Client: The target is the chemotaxis phosphatase CheX-like domain-containing protein from Campylobacter.

Target sequence: MRKVIDEATSYLCKDTLGLDLEFGKSLGKGFYGASIPVYKGKSEYHFYLFFKKNTLKIFMNAFFGHEDVDGGDLDDLCKEIANQIIGKAKNLLNEKEPNAYKLGTPEFLGEVENFGIKLKEKFIYKIKNRTFQIGYKIQ

Starting minibinder: DAEEIYRQLERAREILEDRIENNGDSQLEYISRAVEFLLRQMRKGRFSPKNEKIYEEVISIARSL

Consultant: All structures and outcomes here are predicted rather than measured, and real binding may differ.

Client: Is binding worse or better with R40A and E57K?

Consultant: Worse, by prediction, so the starting design remains the incumbent, our best so far. Binder Arg40 forms a salt bridge with target Asp76, and binder Glu57 hydrogen-bonds to target Tyr11. The variant has no reliable pose. Alanine cannot keep the charge pair, a plausible cost, but either replacement could be responsible.

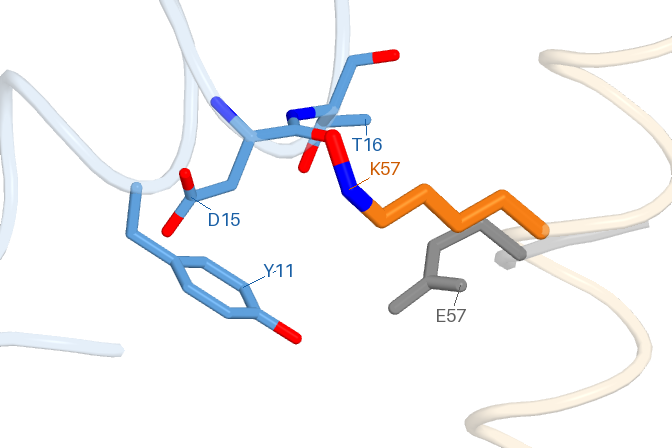
E57K beside target Tyr11, Asp15 and Thr16, with the old side chain gray, the new one orange and target residues blue. In every panel, a dashed line is a polar contact in that particular model; a bond that most other predictions lack is treated as absent in the text.

Client: How does the F37W and I54S variant compare with the incumbent in affinity?

Consultant: It is predicted to match closely, and is not kept. On the binder's second helix, Trp37 covers the same patch as phenylalanine: target Phe63, Phe64, Asp76, Leu77 and Glu80. That patch seems to accept either aromatic ring. On the binder's third helix, Ile54 rests against target Thr16 and Leu17, which the shorter serine only grazes.

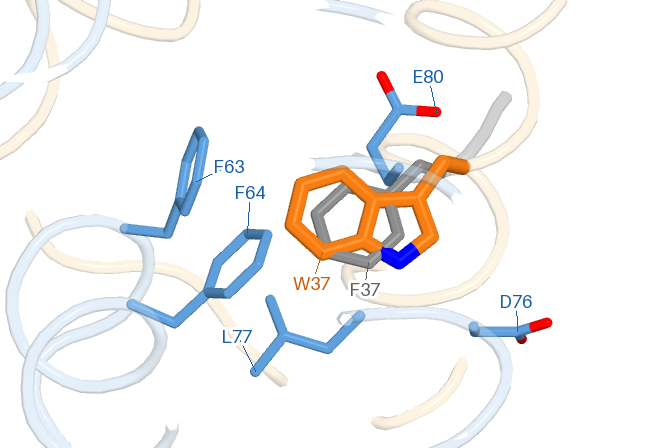
F37W among target Phe63, Phe64, Asp76, Leu77 and Glu80.

Client: Evaluate Q27N with E57K.

Consultant: The pair is expected to outperform the incumbent, and both are kept. Binder Gln27, on the second helix, hardly reaches target Asn91, whereas Asn27 packs against it and makes a backbone hydrogen bond. Binder Lys57 lies against target Tyr11 without glutamate's hydrogen bond. Neither earns sole credit, though E57K's presence here casts suspicion on R40A in the first round.

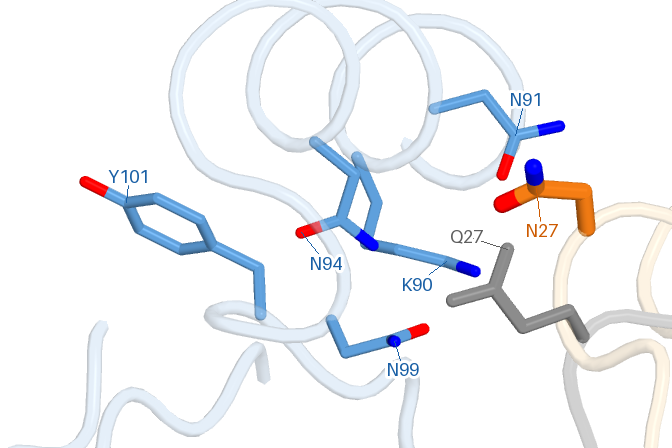
Q27N near target Lys90 and Asn91.

Client: What happens to binding with A34S and K57L?

Consultant: It is predicted to deteriorate. Binder Ala34, on the second helix, packs against target Gln84; serine instead hydrogen-bonds to target Glu80. Binder Leu57 scarcely reaches target Tyr11, and binder Asn27 loses its bond to target Asn91. The new polar contact apparently fails to repay those losses.

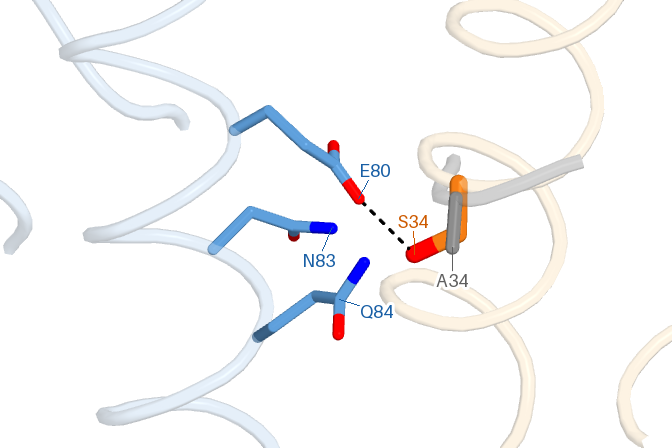
A34S near target Glu80, Asn83 and Gln84.

Client: Is binding worse or better with S26Q and N51E?

Consultant: Worse, as modelled. Binder Gln26, early in the second helix, keeps serine's backbone bond to target Lys90 and adds contact with target Lys102. Binder loop residue Asn51 leans on target Phe63; glutamate bonds to it backbone to backbone and touches target Phe64. However, binder Phe37 loses target Leu77, and binder Leu38 loses target Phe64. That hydrophobic packing may outweigh the gains.

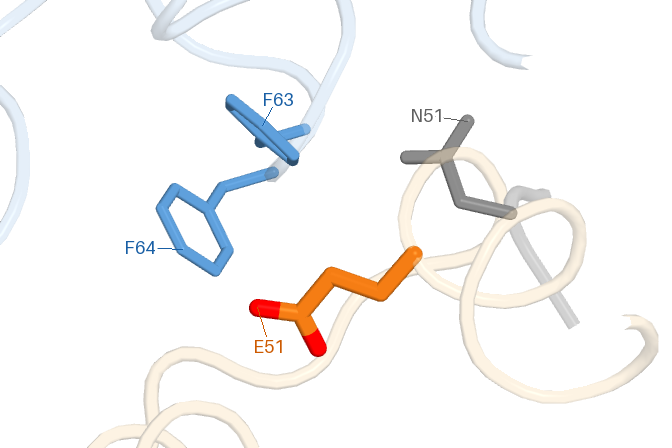
N51E near target Phe63 and Phe64, with the old binder laid onto the new pose.

Client: I would like to know how N27R with R33N compares in affinity.

Consultant: It falls short in the prediction. Binder Arg27 preserves the contacts with target Asn91. On the binder's second helix, Arg33 hydrogen-bonds to both target Asn83 and the backbone of target Gly104, while asparagine reaches only the former. Lost reach is a reasonable explanation, though this round does not isolate it.

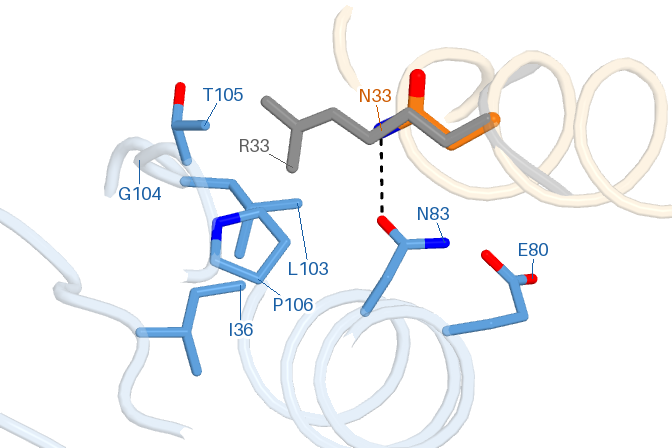
R33N near target Asn83, Gly104 and Pro106.

Client: Evaluate E29K with K44G.

Consultant: The variant is expected to underperform, and its placement is uncertain. On the binder's second helix, Glu29 only brushes target Leu103, but Lys44 forms a salt bridge with target Asp73. Glycine removes that charge and tends to loosen helices, making it the likelier culprit.

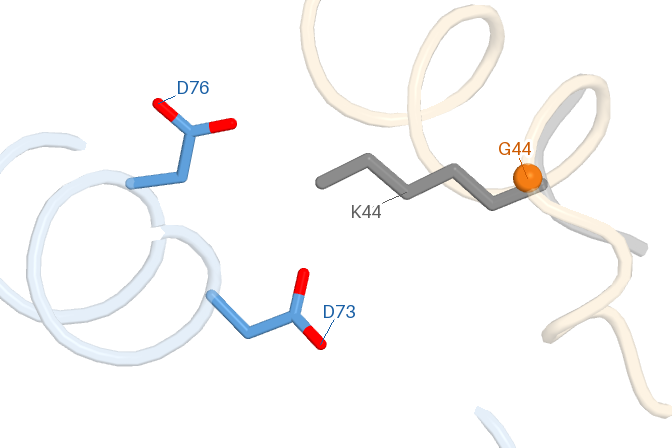
K44G near target Asp73 and Asp76.

Client: What happens when the binder carries Y30N and N51H?

Consultant: Predicted binding deteriorates sharply. Binder Tyr30, on the second helix, makes a backbone hydrogen bond to target Asn83 and lies across target Gln84, Gly87 and Lys88. Binder Asn51 touches target Phe63. Without a dependable pose for the variant, contacts cannot apportion the damage.

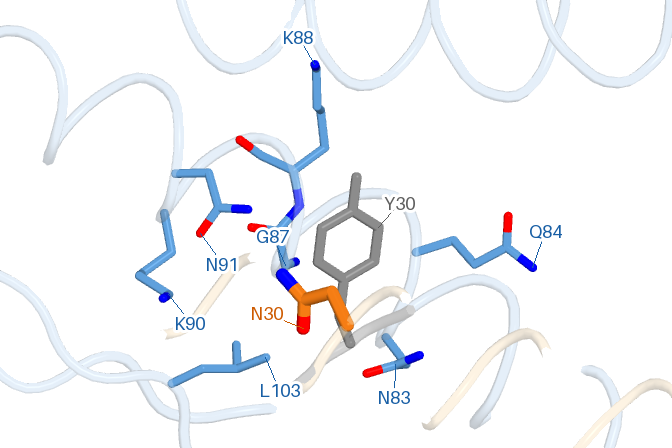
Y30N near target Asn83, Gln84, Gly87 and Lys88, with the variant laid onto the earlier design's pose.

Client: Is binding worse or better with I54T and Y55H?

Consultant: Worse, by prediction, with no settled pose. Binder Ile54 contacts target Leu17 and Phe63, and binder Tyr55 rests on target Phe64. Smaller, more polar side chains probably cover this hydrophobic surface less well.

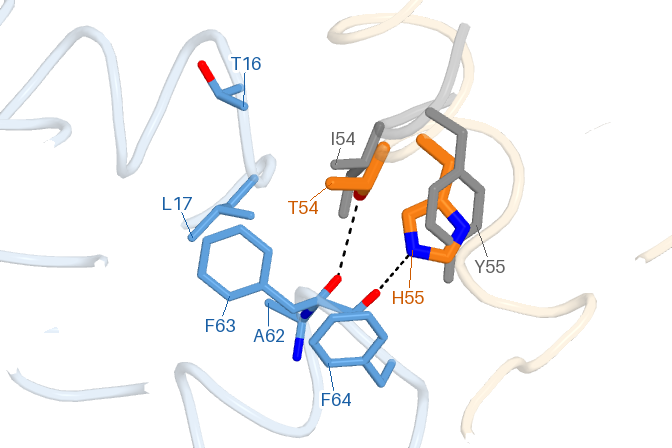
I54T and Y55H near target Leu17, Phe63 and Phe64.

Client: How does S26D with N27E compare in affinity?

Consultant: It is computed to fall short of the incumbent. Binder Asp26 and Glu27 retain the backbone bonds to target Lys90 and Asn91, respectively. Farther away, binder Arg46 loses contact with target His66, while other packing appears. The contacts do not clearly explain this result.

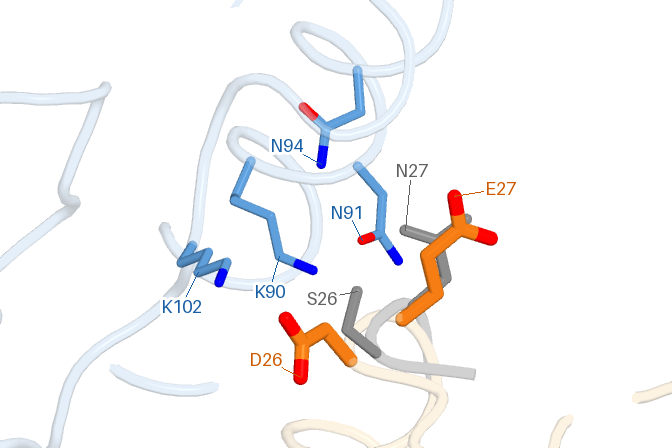
N27E and S26D near target Lys90, Asn91 and Lys102.

Client: Evaluate Y30N with I54M.

Consultant: It is expected to underperform by a wide margin, and cannot be placed reliably. The binder gives up the Tyr30 ring beside target Gly87 and changes Ile54, which contacts target Leu17 and Phe63. Two large drops now share Y30N, which implicates it without isolating it.

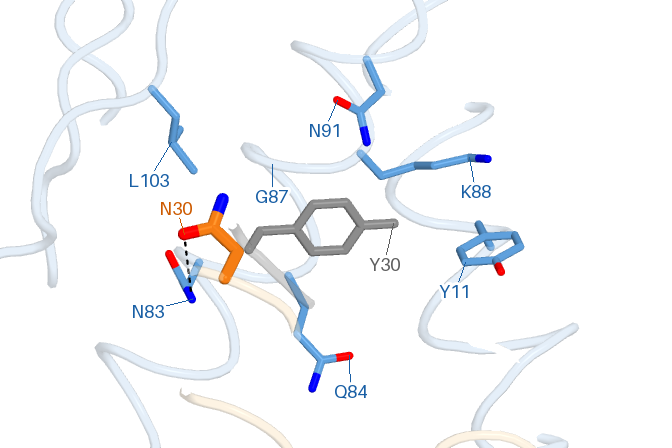
Y30N near target Asn83, Gln84, Gly87 and Lys88.

Client: What happens with R33N alone?

Consultant: Modelled binding deteriorates, and the pose becomes uncertain. This time the cost belongs to one replacement. Asparagine is presumably too short to span target Asn83 and Gly104 as binder Arg33 does.

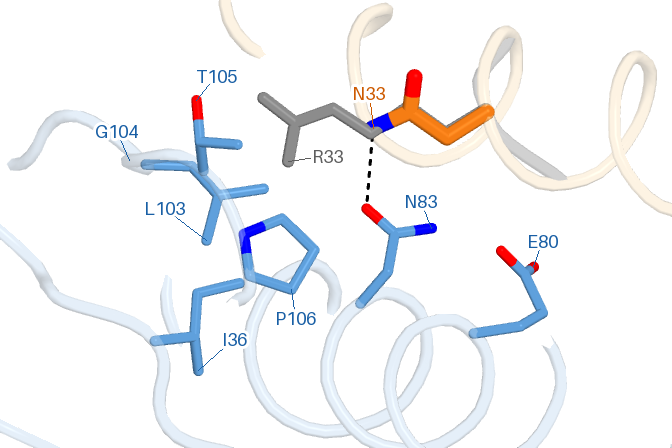
R33N beside target Glu80, Asn83 and Gly104.

Client: Is binding worse or better with Y30S?

Consultant: Better, by prediction, and Y30S joins the incumbent. Binder Ser30 keeps the backbone bond to target Asn83 and adds another hydrogen bond to it, in place of the ring's packing. Binder Ser26 now meets target Leu103, binder Arg33 meets target Pro106, and binder Gln41 bonds to target Asp73, although the backbone bonds to target Lys90 and Asn91 disappear. The compact hydroxyl may let the helix settle differently. Since both Y30N variants fare poorly, merely shrinking the tyrosine seems insufficient.

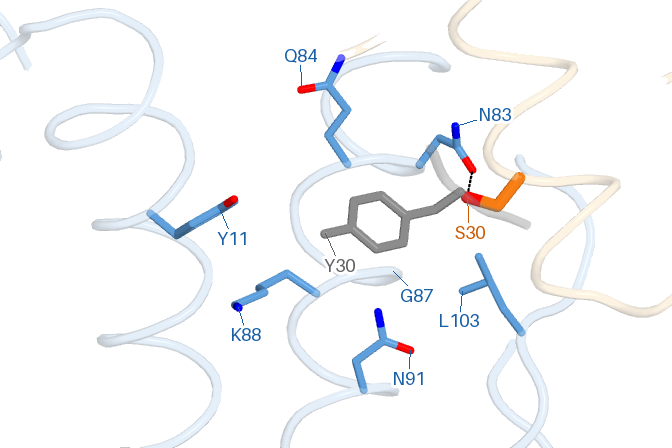
Y30S near target Asn83, Gln84 and Gly87.

Client: How does R33N compare in affinity with this incumbent?

Consultant: It falls far short in the prediction, with no trustworthy pose. Binder Arg33 now packs against target Pro106 as well as bonding to target Asn83 and Gly104. With the tyrosine gone, the interface may depend more heavily on this arginine.

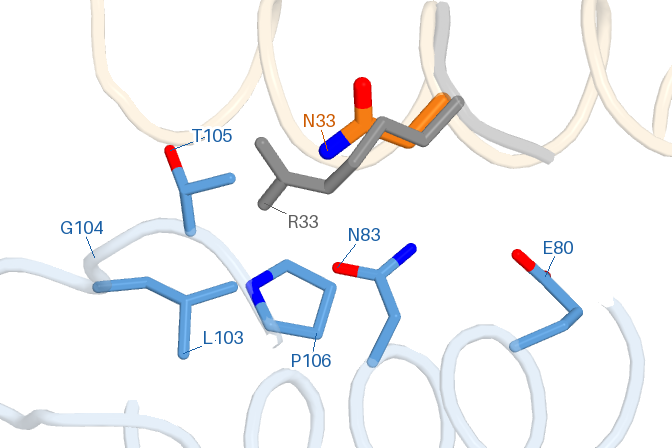
R33N facing target Asn83, Gly104 and Pro106.

Client: Evaluate S26E with I54Y.

Consultant: The pair is expected to outperform the incumbent, and both are carried forward. Binder Ser26 simply rests on target Leu103. Glutamate keeps that contact, bonds to the same residue's backbone, packs against target Lys102 and forms a salt bridge with target Lys90. Binder Tyr54 retains isoleucine's contact with target Phe63, reaches target Thr16 and hydrogen-bonds to target Gln84. A ring with a polar tip plausibly suits this edge of the hydrophobic patch, but either replacement could drive the gain.

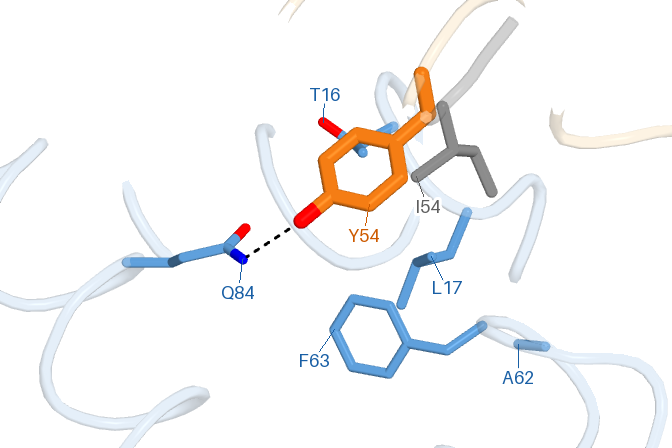
I54Y near target Thr16, Phe63 and Gln84.

Client: What happens with S30Y and K50E?

Consultant: Predicted binding deteriorates greatly. Binder Tyr30 touches target Gly87 but forfeits serine's extra bond to target Asn83. Binder Glu26 loses target Leu103, and binder Gln41 loses its bond to target Asp73. Binder loop position 50 has no stable target contact either way, so the returning bulk is the likelier cause, though the charge reversal could contribute.

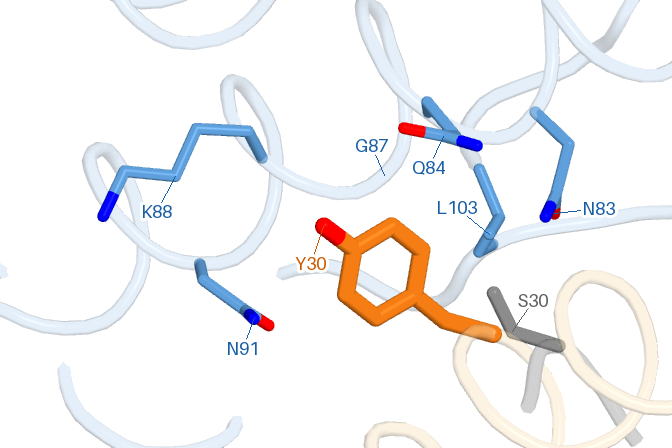
S30Y near target Asn83, Gly87 and Leu103.

Client: Is binding worse or better with S30L and A34K?

Consultant: Far worse, as modelled. Binder Leu30 packs against target Asn83 and Gly87 but lacks serine's hydroxyl. Binder Lys34 presses on target Gln84, where alanine only skims target Glu80 and Asn83. Binder Gln41 again loses its bond to target Asp73. The larger side chains may keep the helix from seating well.

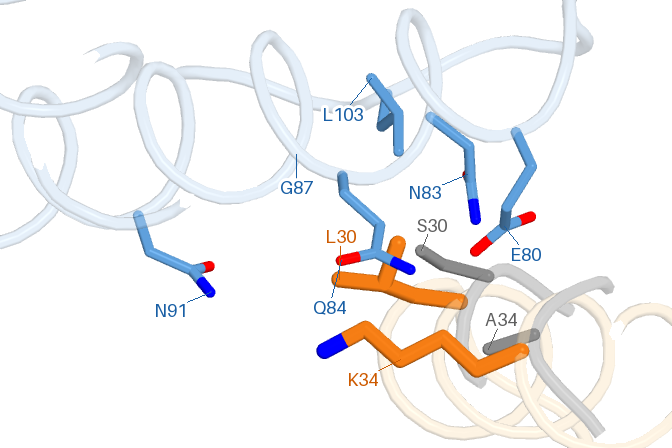
S30L and A34K near target Glu80, Asn83, Gln84 and Gly87.

Client: Which design is best overall?

Consultant: The one carrying S26E, Q27N, Y30S, I54Y and E57K. It is predicted to bind far better than the start, with a confidently modelled interface.

Final sequence: DAEEIYRQLERAREILEDRIENNGDENLESISRAVEFLLRQMRKGRFSPKNEKYYEKVISIARSL

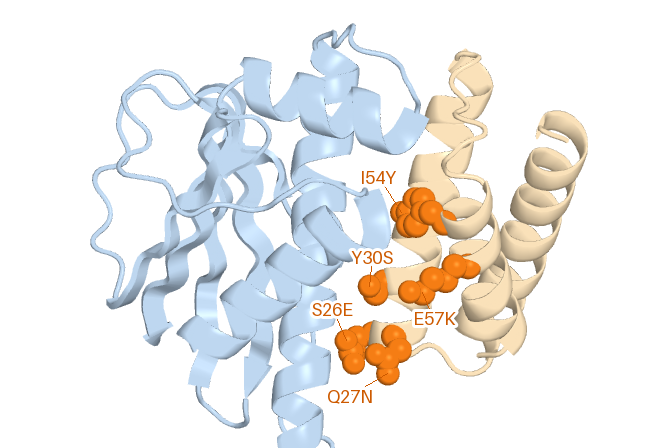
The whole final complex, with the target pale blue, the binder pale orange and side chains that differ from the start as orange spheres.

Client: What does this target want from a binder?

Consultant: The predictions favor a hydrophobic center with polar anchors on either side. Binder Phe37, Leu38 and Tyr55 cover the patch around target Phe63 and Phe64, and tryptophan appears tolerated at 37. On one side, positive binder residues Arg40, Lys44 and Arg46 pair with target Asp76 or Asp73, supported by hydrogen bonds from binder Gln41.

On the other side, the clearest evidence favors a small hydroxyl at binder position 30, facing target Asn83, and a long arginine at binder position 33, reaching the backbone of target Gly104. Paired replacements also support binder Glu26 and Asn27 near target Lys90, binder Tyr54 between target Phe63 and Gln84, and binder Lys57 at target Tyr11.

The predictions disfavor shortening binder Arg33 to asparagine. With less certainty, because the replacements come in pairs, they also disfavor removing the binder's positive charge at 40 or 44, putting asparagine or leucine at 30, enlarging Ala34, or making 54 and 55 both smaller and more polar.